Supplementary Note: Sequence changes in a 63-residue minibinder against ADP-ribosylation factor 1

The target was ADP-ribosylation factor 1 from Hexamita inflata.

Target sequence: MNFCTKCKKVQEVRVLMLGLGGSGKTALLYQWKLGELITTIPTIGLNIEQVKIKNISLNIWDVGGQERMRPLWRHYLSSIHNNVLFFVINSAERDQRVIYETKNQLLNLLENQLKFHSIPILIIFNKTDLNNSLTNEEIEEEYDFKIGESELKIHSVHKIKVMRTSALNSDCLPEIMDWVQLIILKKKKF

Starting binder sequence: MTKEERKAVVRRFFKVALQVEKYGKSSDFNLEEAKKELKELHDKIFDYWEENPPDADEDFPPL

Co-folded model of the target and the binder:
């Protein structure tokens, strides 16, 4: 007879958080942490933060997305075990060169750096500007993703979900945690 | 830098970064020393790659 178990085991999930400079990913992390970043290494563009809800701890590695920093993404992908990748895109970005580069970086991740590595991927269309954000139709046209929904296709070893923030005040975090629990920790329903 | 030296720098970088992940909030952990080492290792490999752009097969082995 086991007396086990109402011990709440904290489940650790390592997140690698990527995106081009200007995507707003670090601001999104600040929002999730209520402005309390504790472990920052700004001189190399790295933030390592823990975001806890209930029994889940997201250990988030926010890695610089400026062009100079992108060669290091391979090392973060290969040198530590990551449970999930977050890729953040600024949905208010309308510069065609930045959009094109974002698509190229994402394609490179999917086809080259993650080719043989099974990792769930969450693509977050972030709203960092109150006005001028791309509509769902504009995002689909520019990025070739169906967005604004959690509609995903699983064709290979990668599970990819596309989400967008529905408001500016961190209201996407519960949805992200639900997805993490469903895809990464729970694995299987009933 | 040789290929083996670059690999050692990268391995040490992630060893220290993992310590920061695990112990960075602990009062017993010297976080400032770890940050200094991470910057030093980071700059060492970046300075090399700025002058010697990475070879995809050599510096970035297949995943």
């Amino acid at each position: 007879m086991n007396f086990c178990t109402k011990c709440k085991k904290v489940q650790e999930v390592r997140v690698l958080m990527l995106g081009l400079g200007g995507s707003g990913k670090t601001a999104l992390l600040y929002q999730w942490k209520l402005g309390e970043l504790i472990t920052t290494i700004p001189t190399i563009g790295l933030n390592i933060e823990q975001v806890k809800i209930k029994n889940i701890s997201l250990n988030i590695w926010d890695v610089g997305g400026q062009e100079r920093m992108r060669p290091l993404w391979r090392h973060y992908l290969s040198s530590i075990h990551n449970n999930v990748l977050f890729f953040v895109i600024n949905s208010a970005e309308r510069d065609q060169r930045v959009i094109y580069e974002t698509k190229n970086q994402l394609l490179n991740l999917l086809e080259n750096q993650l080719k043989f590595h099974s990792i769930p991927i969450l693509i977050i269309f972030n709203k960092t500007d109150l006005n001028n954000s791309l509509t769902n139709e504009e995002i689909e046209e520019e990025y070739d993703f169906k967005i604004g929904e959690s509609e995903l296709k699983i064709h290979s070893v990668h599970k990819i979900k596309v989400m967008r923030t529905s408001a500016l005040n961190s209201d996407c975090l519960p949805e992200i945690m639900d997805w993490v629990q469903l895809i990464i920790l729970k694995k299987k329903k009933f | 830098m040789t290929k083996e030296e670059r690999k050692a720098v990268v391995r040490r970088f992630f060893k220290v970064a993992l310590q920061v992940e695990k112990y960075g909030k602990s009062s017993d952990f010297n976080l400032e020393e770890a940050k200094k080492e991470l910057k030093e290792l980071h700059d060492k490999i970046f300075d090399y790659w700025e002058e010697n752009p990475p070879d995809a097969d050599e510096d970035f082995p297949p995943l």

All structures and outcomes below were computed, not measured: a model generated each interface, and its binding effect was predicted by scoring that interface.

1. Due to the swaps Ala17 to Gly and Glu21 to Leu, the interaction was predicted to be severely undermined. Both positions lie on the binder's first helix. In the starting design, Ala17 packed on target Trp61, while Glu21 formed a salt bridge with target Arg14, hydrogen-bonded to Trp61 and packed on Ile48, Asn59 and Trp61. The mutant gave no reliable placement on the target, so its new contacts could not be read. Leu carries no charge to pair with Arg14, which probably contributed, though the two swaps were not separated. The starting design remained the working design.

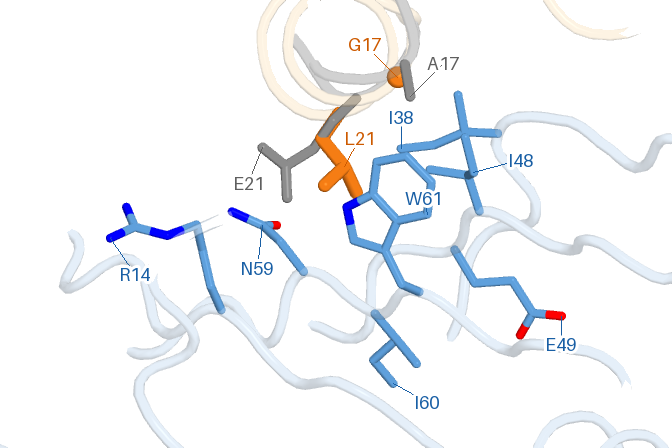
Figure 1. Close-up of Glu21 to Leu and Ala17 to Gly near target Arg14, Ile48, Asn59 and Trp61, with old side chains gray, new ones orange and target residues blue. Dashes in these pictures mark polar contacts in a single prediction; the text counts only contacts that most of the models share.

2. The effect of Lys25 to Tyr and Phe60 to Arg on target engagement was predicted to be a large reduction relative to the working design. Lys25, in the loop after the first helix, had sat near target Lys33, a like charge. Phe60, in the C-terminal loop, had packed on target Arg74 and His75. No dependable pose was recovered for the mutant. Arg60 would have brought positive charge towards Arg74, a plausible source of repulsion, but the share owed to Tyr25 is unknown. Neither swap was kept.

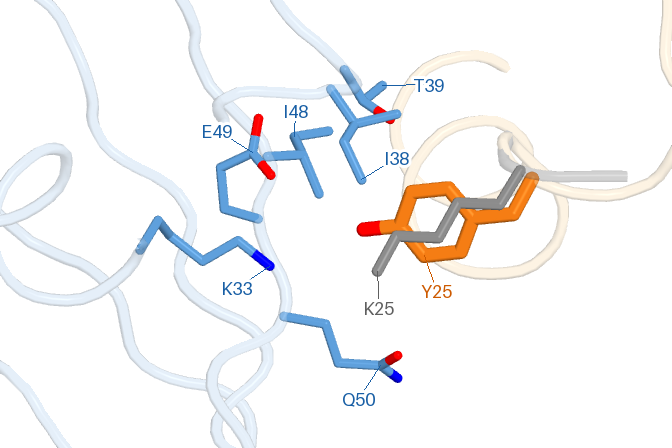
Figure 2. Close-up of Lys25 to Tyr, with the variant laid onto the earlier design's pose, near target Lys33, Ile38, Thr39 and Glu49.

3. The binding of the Lys35 to Arg, Ala56 to Glu variant to the target was predicted to outperform that of the working design. On the second helix, the Lys35 side chain had hydrogen-bonded to the backbone of target Thr40 and packed on Ile41. Arg35 kept both contacts and added hydrogen bonds to the Ile38 backbone and the Thr40 side chain. Residue 56, in the C-terminal loop, made only marginal contact with target Arg74 before and after. Arg can form more hydrogen bonds than Lys, which may explain part of the gain, but the swaps were made together. Both were carried forward, giving a new working design.

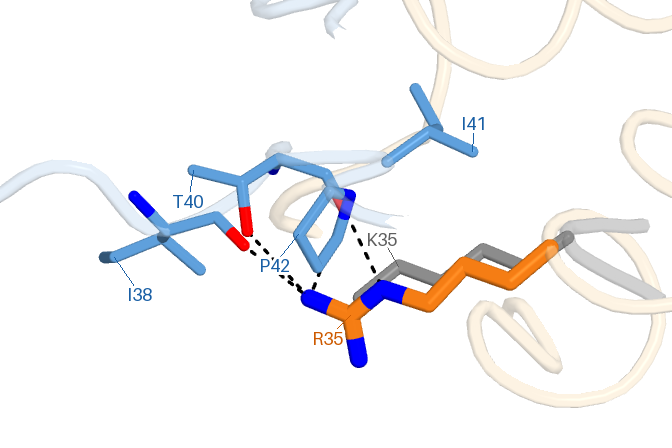
Figure 3. Close-up of Lys35 to Arg near target Ile38, Thr40, Ile41 and Pro42.

4. The Leu18 to Arg, Glu21 to Ala variant of the binder was predicted to engage the target far less strongly than the working design did. Leu18, on the first helix, had packed on target Trp61 and Ile80; Arg18 lay against Ser79 instead. Ala21 still touched Trp61, and its backbone hydrogen-bonded to Arg14, but the salt bridge from the Glu21 side chain was gone. The whole pose shifted, and binder Phe14 lost its contact with Trp61. New contacts elsewhere, including a salt bridge from Glu56 to Arg74, did not compensate. A charged side chain probably suited the nonpolar Trp61 and Ile80 surface poorly, although the loss cannot be divided between the swaps. Both were dropped.

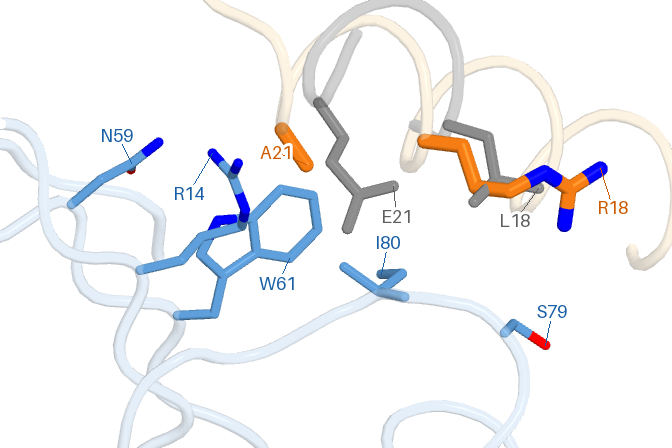
Figure 4. Close-up of Glu21 to Ala and Leu18 to Arg, with the old binder laid onto the new pose, near target Arg14, Trp61, Ser79 and Ile80.

5. When His42 to Gln and Glu58 to Leu were introduced into the working design, predicted binding to the target was left essentially unchanged. On the second helix, Gln42 packed on target Ile44 and Leu72, just as His42 had. In the C-terminal loop, Glu58 had only grazed His75, and Leu58 made no steady contact. The pose moved: binder Val10 gained His75, and Trp49 exchanged His75 for Pro71, while Asp55 and Asp59 lost their polar contacts with Arg74. These gains and losses may have offset one another. The working design stayed as it was.

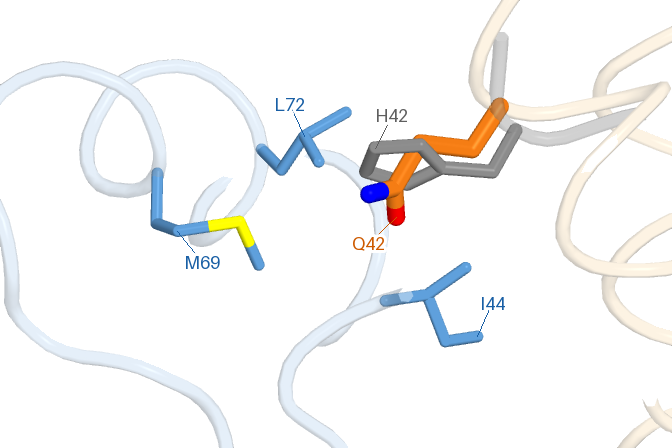
Figure 5. Close-up of His42 to Gln near target Ile44, Met69 and Leu72.

6. Due to Ala17 to Asn, Leu31 to Glu and Trp49 to Pro, the interaction was predicted to be severely undermined. Ala17 had packed on target Trp61 from the first helix. On the second, Leu31 had packed on Thr39, and Trp49 on Leu72 and His75. The mutant yielded no trustworthy pose. Proline fits poorly within a helix, so the swap at 49 may have contributed, but nothing here isolates it from the other two. None of the three was retained.

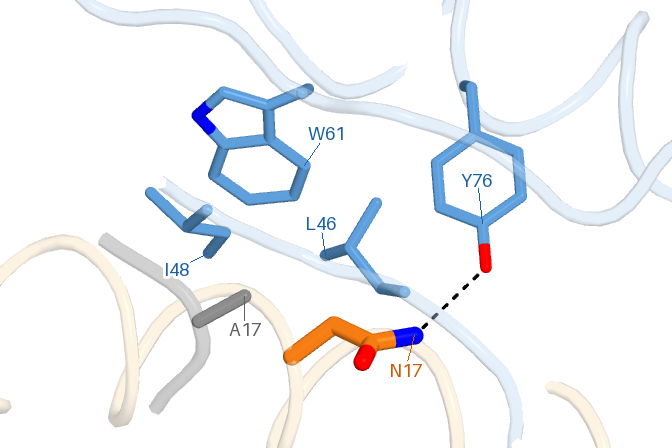
Figure 6. Close-up of Ala17 to Asn near target Leu46, Ile48, Trp61 and Tyr76.

7. The effect of Arg6 to Tyr, His42 to Gln and Phe46 to Ile on target engagement was predicted to be comparable to the working design. Arg6, early in the first helix, had made no steady contact; Tyr6 hydrogen-bonded to target His75 and packed on it. Gln42 again kept Ile44 and Leu72, and Ile46 kept the contacts of Phe46 with Arg68 and Leu72. Against the gains at His75, Leu31 lost Thr39, Pro62 lost Ile80, and the hydrogen bond from the Asp55 backbone to Arg74 disappeared. The extra contacts at Tyr6 thus brought no predicted advantage in this combination, and the earlier residues were kept.

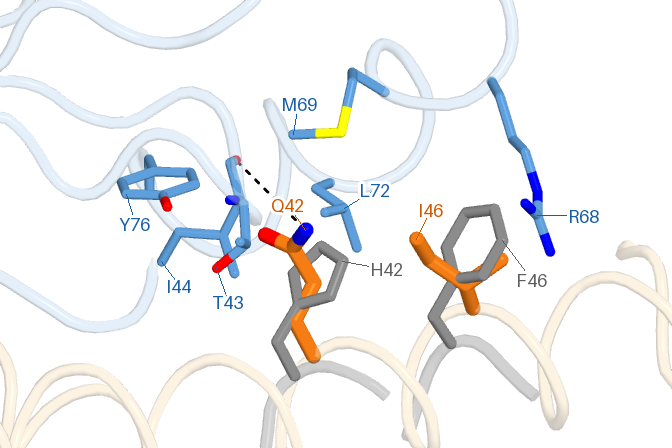
Figure 7. Close-up of His42 to Gln and Phe46 to Ile near target Ile44, Arg68, Met69 and Leu72.

8. The binding of the Val20 to Ile, Glu21 to Lys, Asp59 to Ala variant was predicted to underperform that of the working design by a wide margin. Val20 had packed on target Thr39 and Ile48, beside the Glu21 contacts with Arg14, Ile48, Asn59 and Trp61. Asp59, in the C-terminal loop, had formed a salt bridge with Arg74 and packed on Ser78. No confident placement emerged. Lys21 would have set positive charge near Arg14, a likely source of repulsion, but the other swaps may also have mattered. The working design was unaltered.

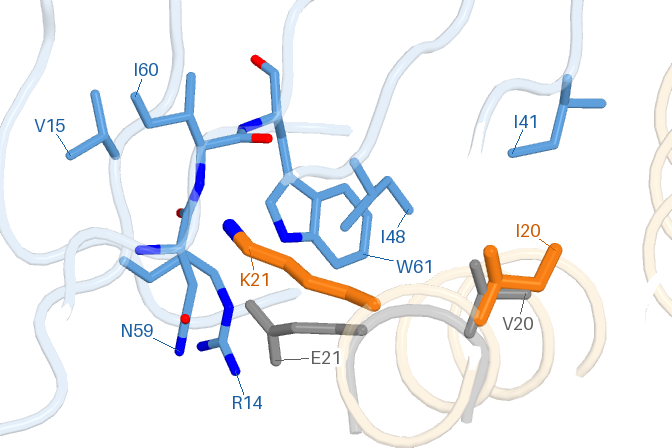
Figure 8. Close-up of Glu21 to Lys and Val20 to Ile, with the variant laid onto the earlier design's pose, near target Arg14, Ile48, Asn59 and Trp61.

9. The Ala8 to Lys, Lys39 to Gln, Phe46 to Ile variant of the binder was predicted to engage the target more strongly than the working design did. Residue 8, on the first helix, touched nothing on the target before or after. On the second helix, Gln39 kept target Thr43 and also packed on Ile44, while Ile46 held the same Arg68 and Leu72 contacts as Phe46. Elsewhere, Val10 packed on His75, Ile45 packed on Leu72, and Trp49 hydrogen-bonded to His75; Asp59 lost its salt bridge with Arg74. Neutral Gln may sit more easily than charged Lys beside Ile44, but the gain cannot be assigned to one swap. All three joined Arg35 and Glu56 in the new working design.

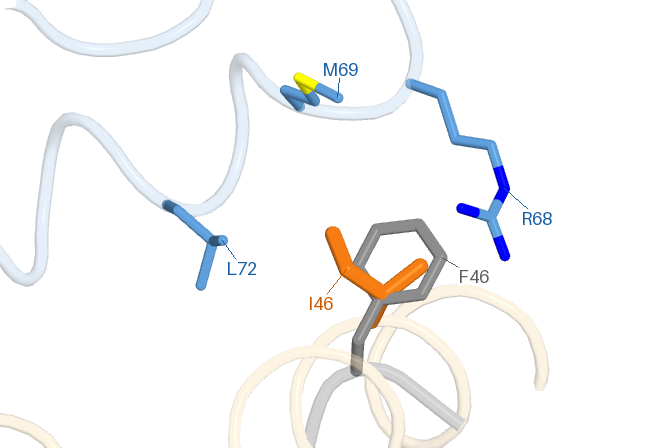
Figure 9. Close-up of Phe46 to Ile near target Arg68, Met69 and Leu72.

10. When Arg6 to Tyr and Trp49 to Leu were introduced into the working design, predicted binding was left essentially unchanged. Tyr6 again hydrogen-bonded to target His75 and packed on it. Trp49 had hydrogen-bonded to that same His75; Leu49, which has no polar side-chain group, packed on Pro71 instead. Pro54 gained Arg74, while His42 lost Leu72, Pro62 lost Phe116 and Leu63 lost Leu77. One contact with His75 may simply have stood in for another. Neither swap was adopted.

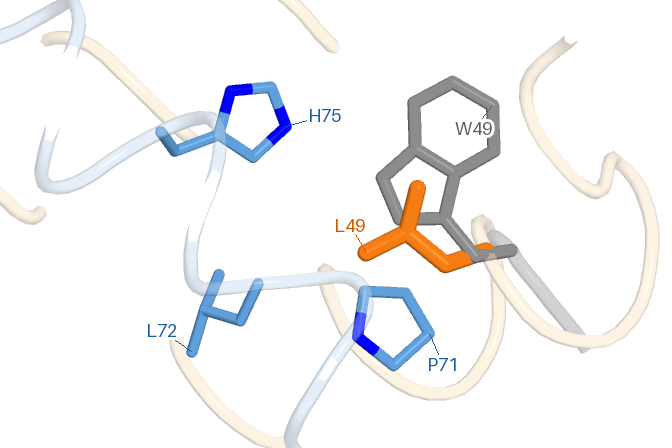
Figure 10. Close-up of Trp49 to Leu near target Pro71, Leu72 and His75.

11. Due to Arg6 to Tyr, Tyr23 to His and His42 to Gln, the interaction was predicted to be undermined. Tyr6 made its usual contacts with target His75, and residue 23, on the first helix, had no steady contact in either form. The Gln42 side chain hydrogen-bonded to the Ile44 backbone and packed on Met69 and Leu72, but no longer on Ile44. Meanwhile, Arg35 lost all its hydrogen bonds to Ile38 and Thr40. That loss of polar contacts may explain the weaker prediction. The working design was left as it stood.

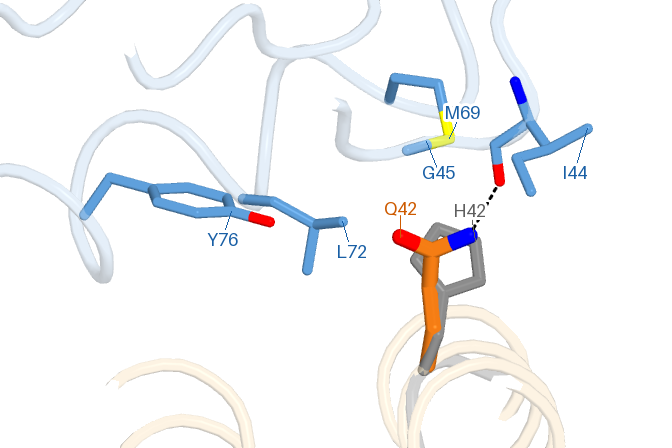
Figure 11. Close-up of His42 to Gln near target Ile44, Met69, Leu72 and Tyr76.

12. The effect of Arg6 to Tyr and His42 to Gln, without a swap at Tyr23, was predicted to be reduced target engagement relative to the working design. The new contacts at Tyr6 and Gln42 matched those of the previous mutant. Arg35 lost its hydrogen bonds to the Ile38 backbone and the Thr40 side chain, and Val20 lost Thr39. Replacing Tyr23 was therefore not needed for a predicted loss. New local contacts may have come at the expense of the Arg35 network, but whether residue 6 or 42 was responsible remained open. Both swaps were discarded.

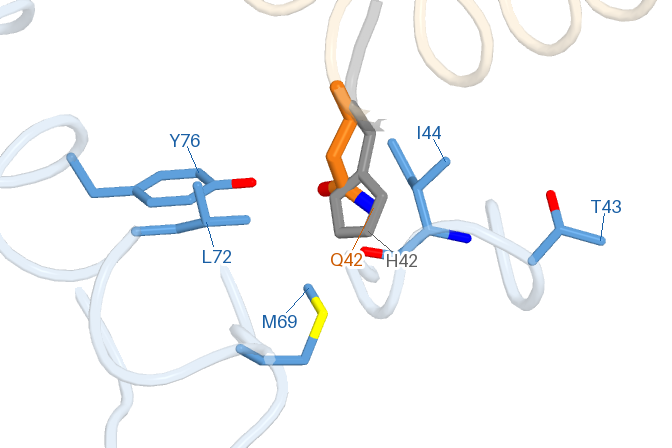
Figure 12. Close-up of His42 to Gln near target Thr43, Ile44, Met69 and Leu72.

13. The binding of the Val16 to Ile, Ser27 to Lys variant was predicted to parallel that of the working design. Val16 lies on the first helix and Ser27 in the loop between the helices. Neither the old nor the new residues made steady contact with the target, and no other contact changed, which fits the flat result. The working design carried on without them.

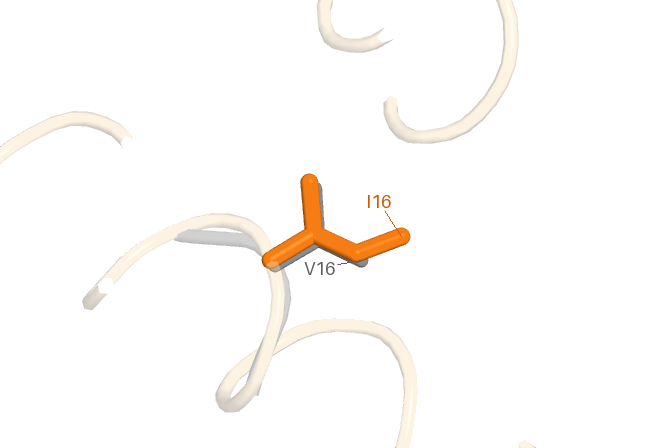
Figure 13. Close-up of Val16 to Ile, with no target residue close enough to be drawn.

14. The Leu31 to Phe, Gln39 to Asn, Glu56 to Asp variant of the binder was predicted to engage the target less strongly than the working design did. Phe31 packed on target Thr39, which Leu31 had only grazed. Asn39 hydrogen-bonded to Thr43 but lost the packing on Ile44, perhaps because its side chain is shorter than that of Gln. Residue 56 moved from slight contact with Asn108 and Gln113 to slight contact with Arg74. Arg35 also lost its bonds to the Ile38 backbone and the Thr40 side chain. The three effects could not be separated, and no swap was kept.

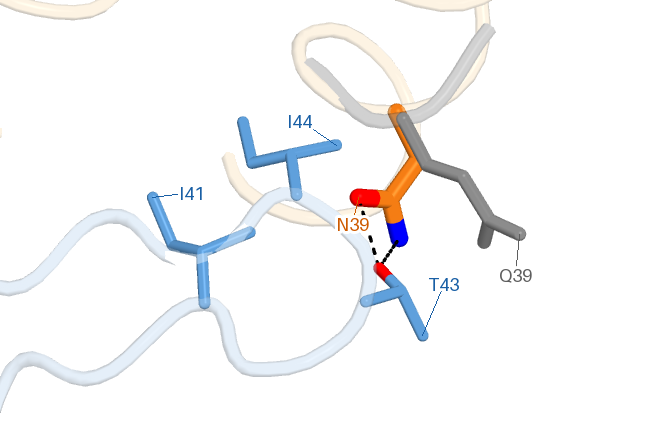
Figure 14. Close-up of Gln39 to Asn near target Ile41, Thr43 and Ile44.

15. When Val20 to Asp, Glu21 to Arg and Phe60 to Gly were introduced into the working design, binding to the target was predicted to be greatly weakened. The residues replaced had packed on target Thr39 and Ile48 (Val20), paired with Arg14 (Glu21), and packed on Arg74 and His75 (Phe60). No reliable pose resulted. Arg21 would have placed like charge near Arg14, a probable contributor, although the mutant also gave up two nonpolar side chains. All three original residues stayed.

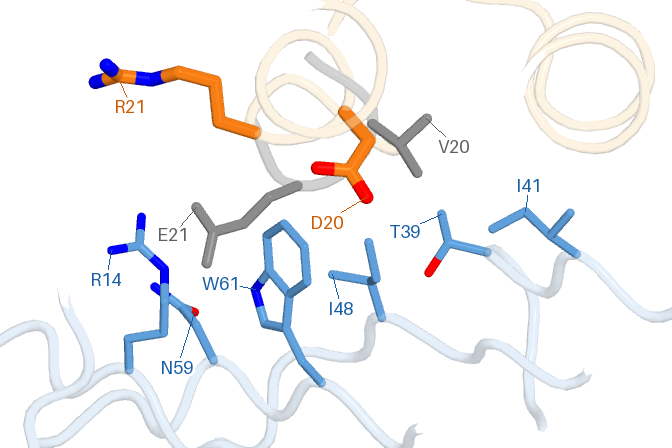
Figure 15. Close-up of Glu21 to Arg and Val20 to Asp, with the variant laid onto the earlier design's pose, near target Arg14, Thr39, Ile48 and Trp61.

16. Due to Glu21 to Asp, Asp47 to Glu and Glu56 to Asp, the interaction was predicted to be undermined. Asp21 kept the salt bridge with target Arg14 and the packing on Ile48 and Trp61, and hydrogen-bonded to Asn59, but lost the hydrogen bond to Trp61. Glu47, on the second helix, lost a slight contact with Arg68, whereas Asp56 gained a salt bridge with Arg74. Val20 lost Ile48, Arg35 lost the Ile38 backbone, and Leu63 lost its backbone pairing with Gln113. Asp is shorter than Glu, which may explain the altered contacts at 21, but not necessarily the whole result. The working design was retained.

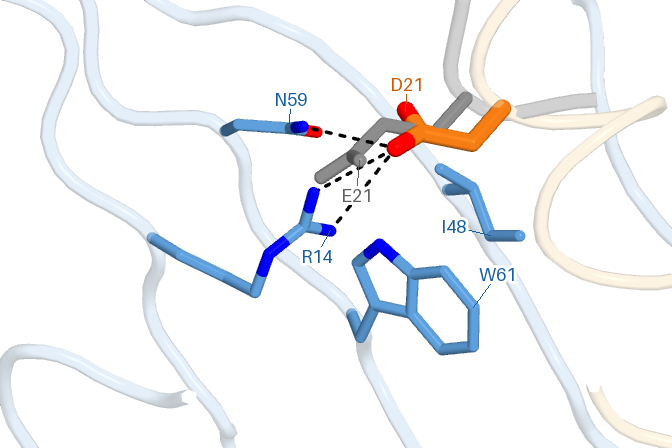
Figure 16. Close-up of Glu21 to Asp near target Arg14, Ile48, Asn59 and Trp61.

17. The effect of Lys25 to Ser, Glu56 to Leu and Pro62 to Ala on target engagement was predicted to be a large reduction relative to the working design. Ser25 removed the like charge near target Lys33, yet no predicted benefit followed in this combination. Leu56 packed on Arg74, while Ala62, smaller than Pro, lost the contact with Phe116. Phe13 also lost Ile44, Val20 lost Thr39, and Arg35 lost the Ile38 backbone. The contacts do not show which swap mattered most, and none was kept.

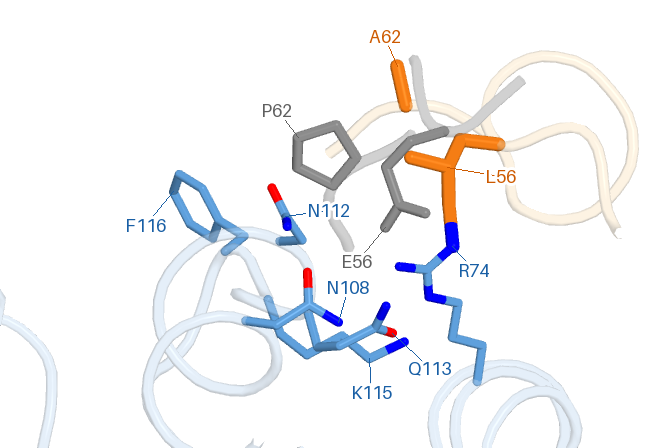
Figure 17. Close-up of Glu56 to Leu and Pro62 to Ala near target Arg74, Asn108, Gln113 and Phe116.

The best design overall was therefore the one carrying Ala8 to Lys, Lys35 to Arg, Lys39 to Gln, Phe46 to Ile and Ala56 to Glu. Its predicted binding was far better than that of the starting design.

Final binder sequence: MTKEERKKVVRRFFKVALQVEKYGKSSDFNLEEARKELQELHDKIIDYWEENPPDEDEDFPPL

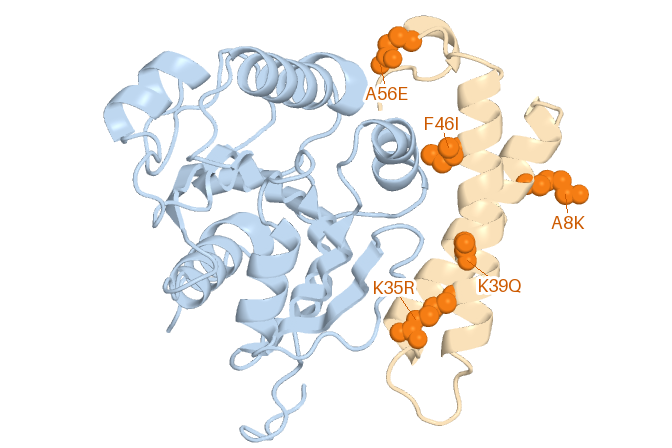
Figure 18. The whole final complex, with the target pale blue, the binder pale orange and the side chains that differ from the start shown as orange spheres.

What this target wants from a binder

On the first helix, the predictions favored Glu at position 21, where it can pair with target Arg14 and reach Trp61. Every mutant that replaced it was predicted to be weaker, including the one with Asp, though always alongside other swaps. Around it, small Ala17 and nonpolar Phe14, Leu18 and Val20 covered Trp61 and its neighbors. Polar or charged residues at 17, 18 and 20 appeared only in mutants with large predicted losses, so they are best avoided there.

On the second helix, the predictions favored Arg at 35, able to hydrogen-bond to Ile38 and Thr40, and a neutral side chain at 39 long enough to lie on both Thr43 and Ile44. Ile at 46 kept the contacts of Phe with Arg68 and Leu72. Position 49 tolerated Leu in one pairing, but Pro appeared only in a mutant that fared far worse. Gln at 42 was neutral in some combinations and unfavorable in others, as was Tyr at 6 despite its contacts with His75.

In the C-terminal loop, aromatic Phe60 belonged against Arg74 and His75, and Pro62 against Phe116; the mutants that lost them were predicted to be much weaker, again with other swaps present. Glu at 56 was the safest choice among those tried, though its own contribution was never isolated.

The broader lesson is to match negative charge to Arg14, keep nonpolar surface over Trp61, and check that a new contact does not cost the hydrogen bonds of Arg35. Added contacts alone did not reliably improve the prediction.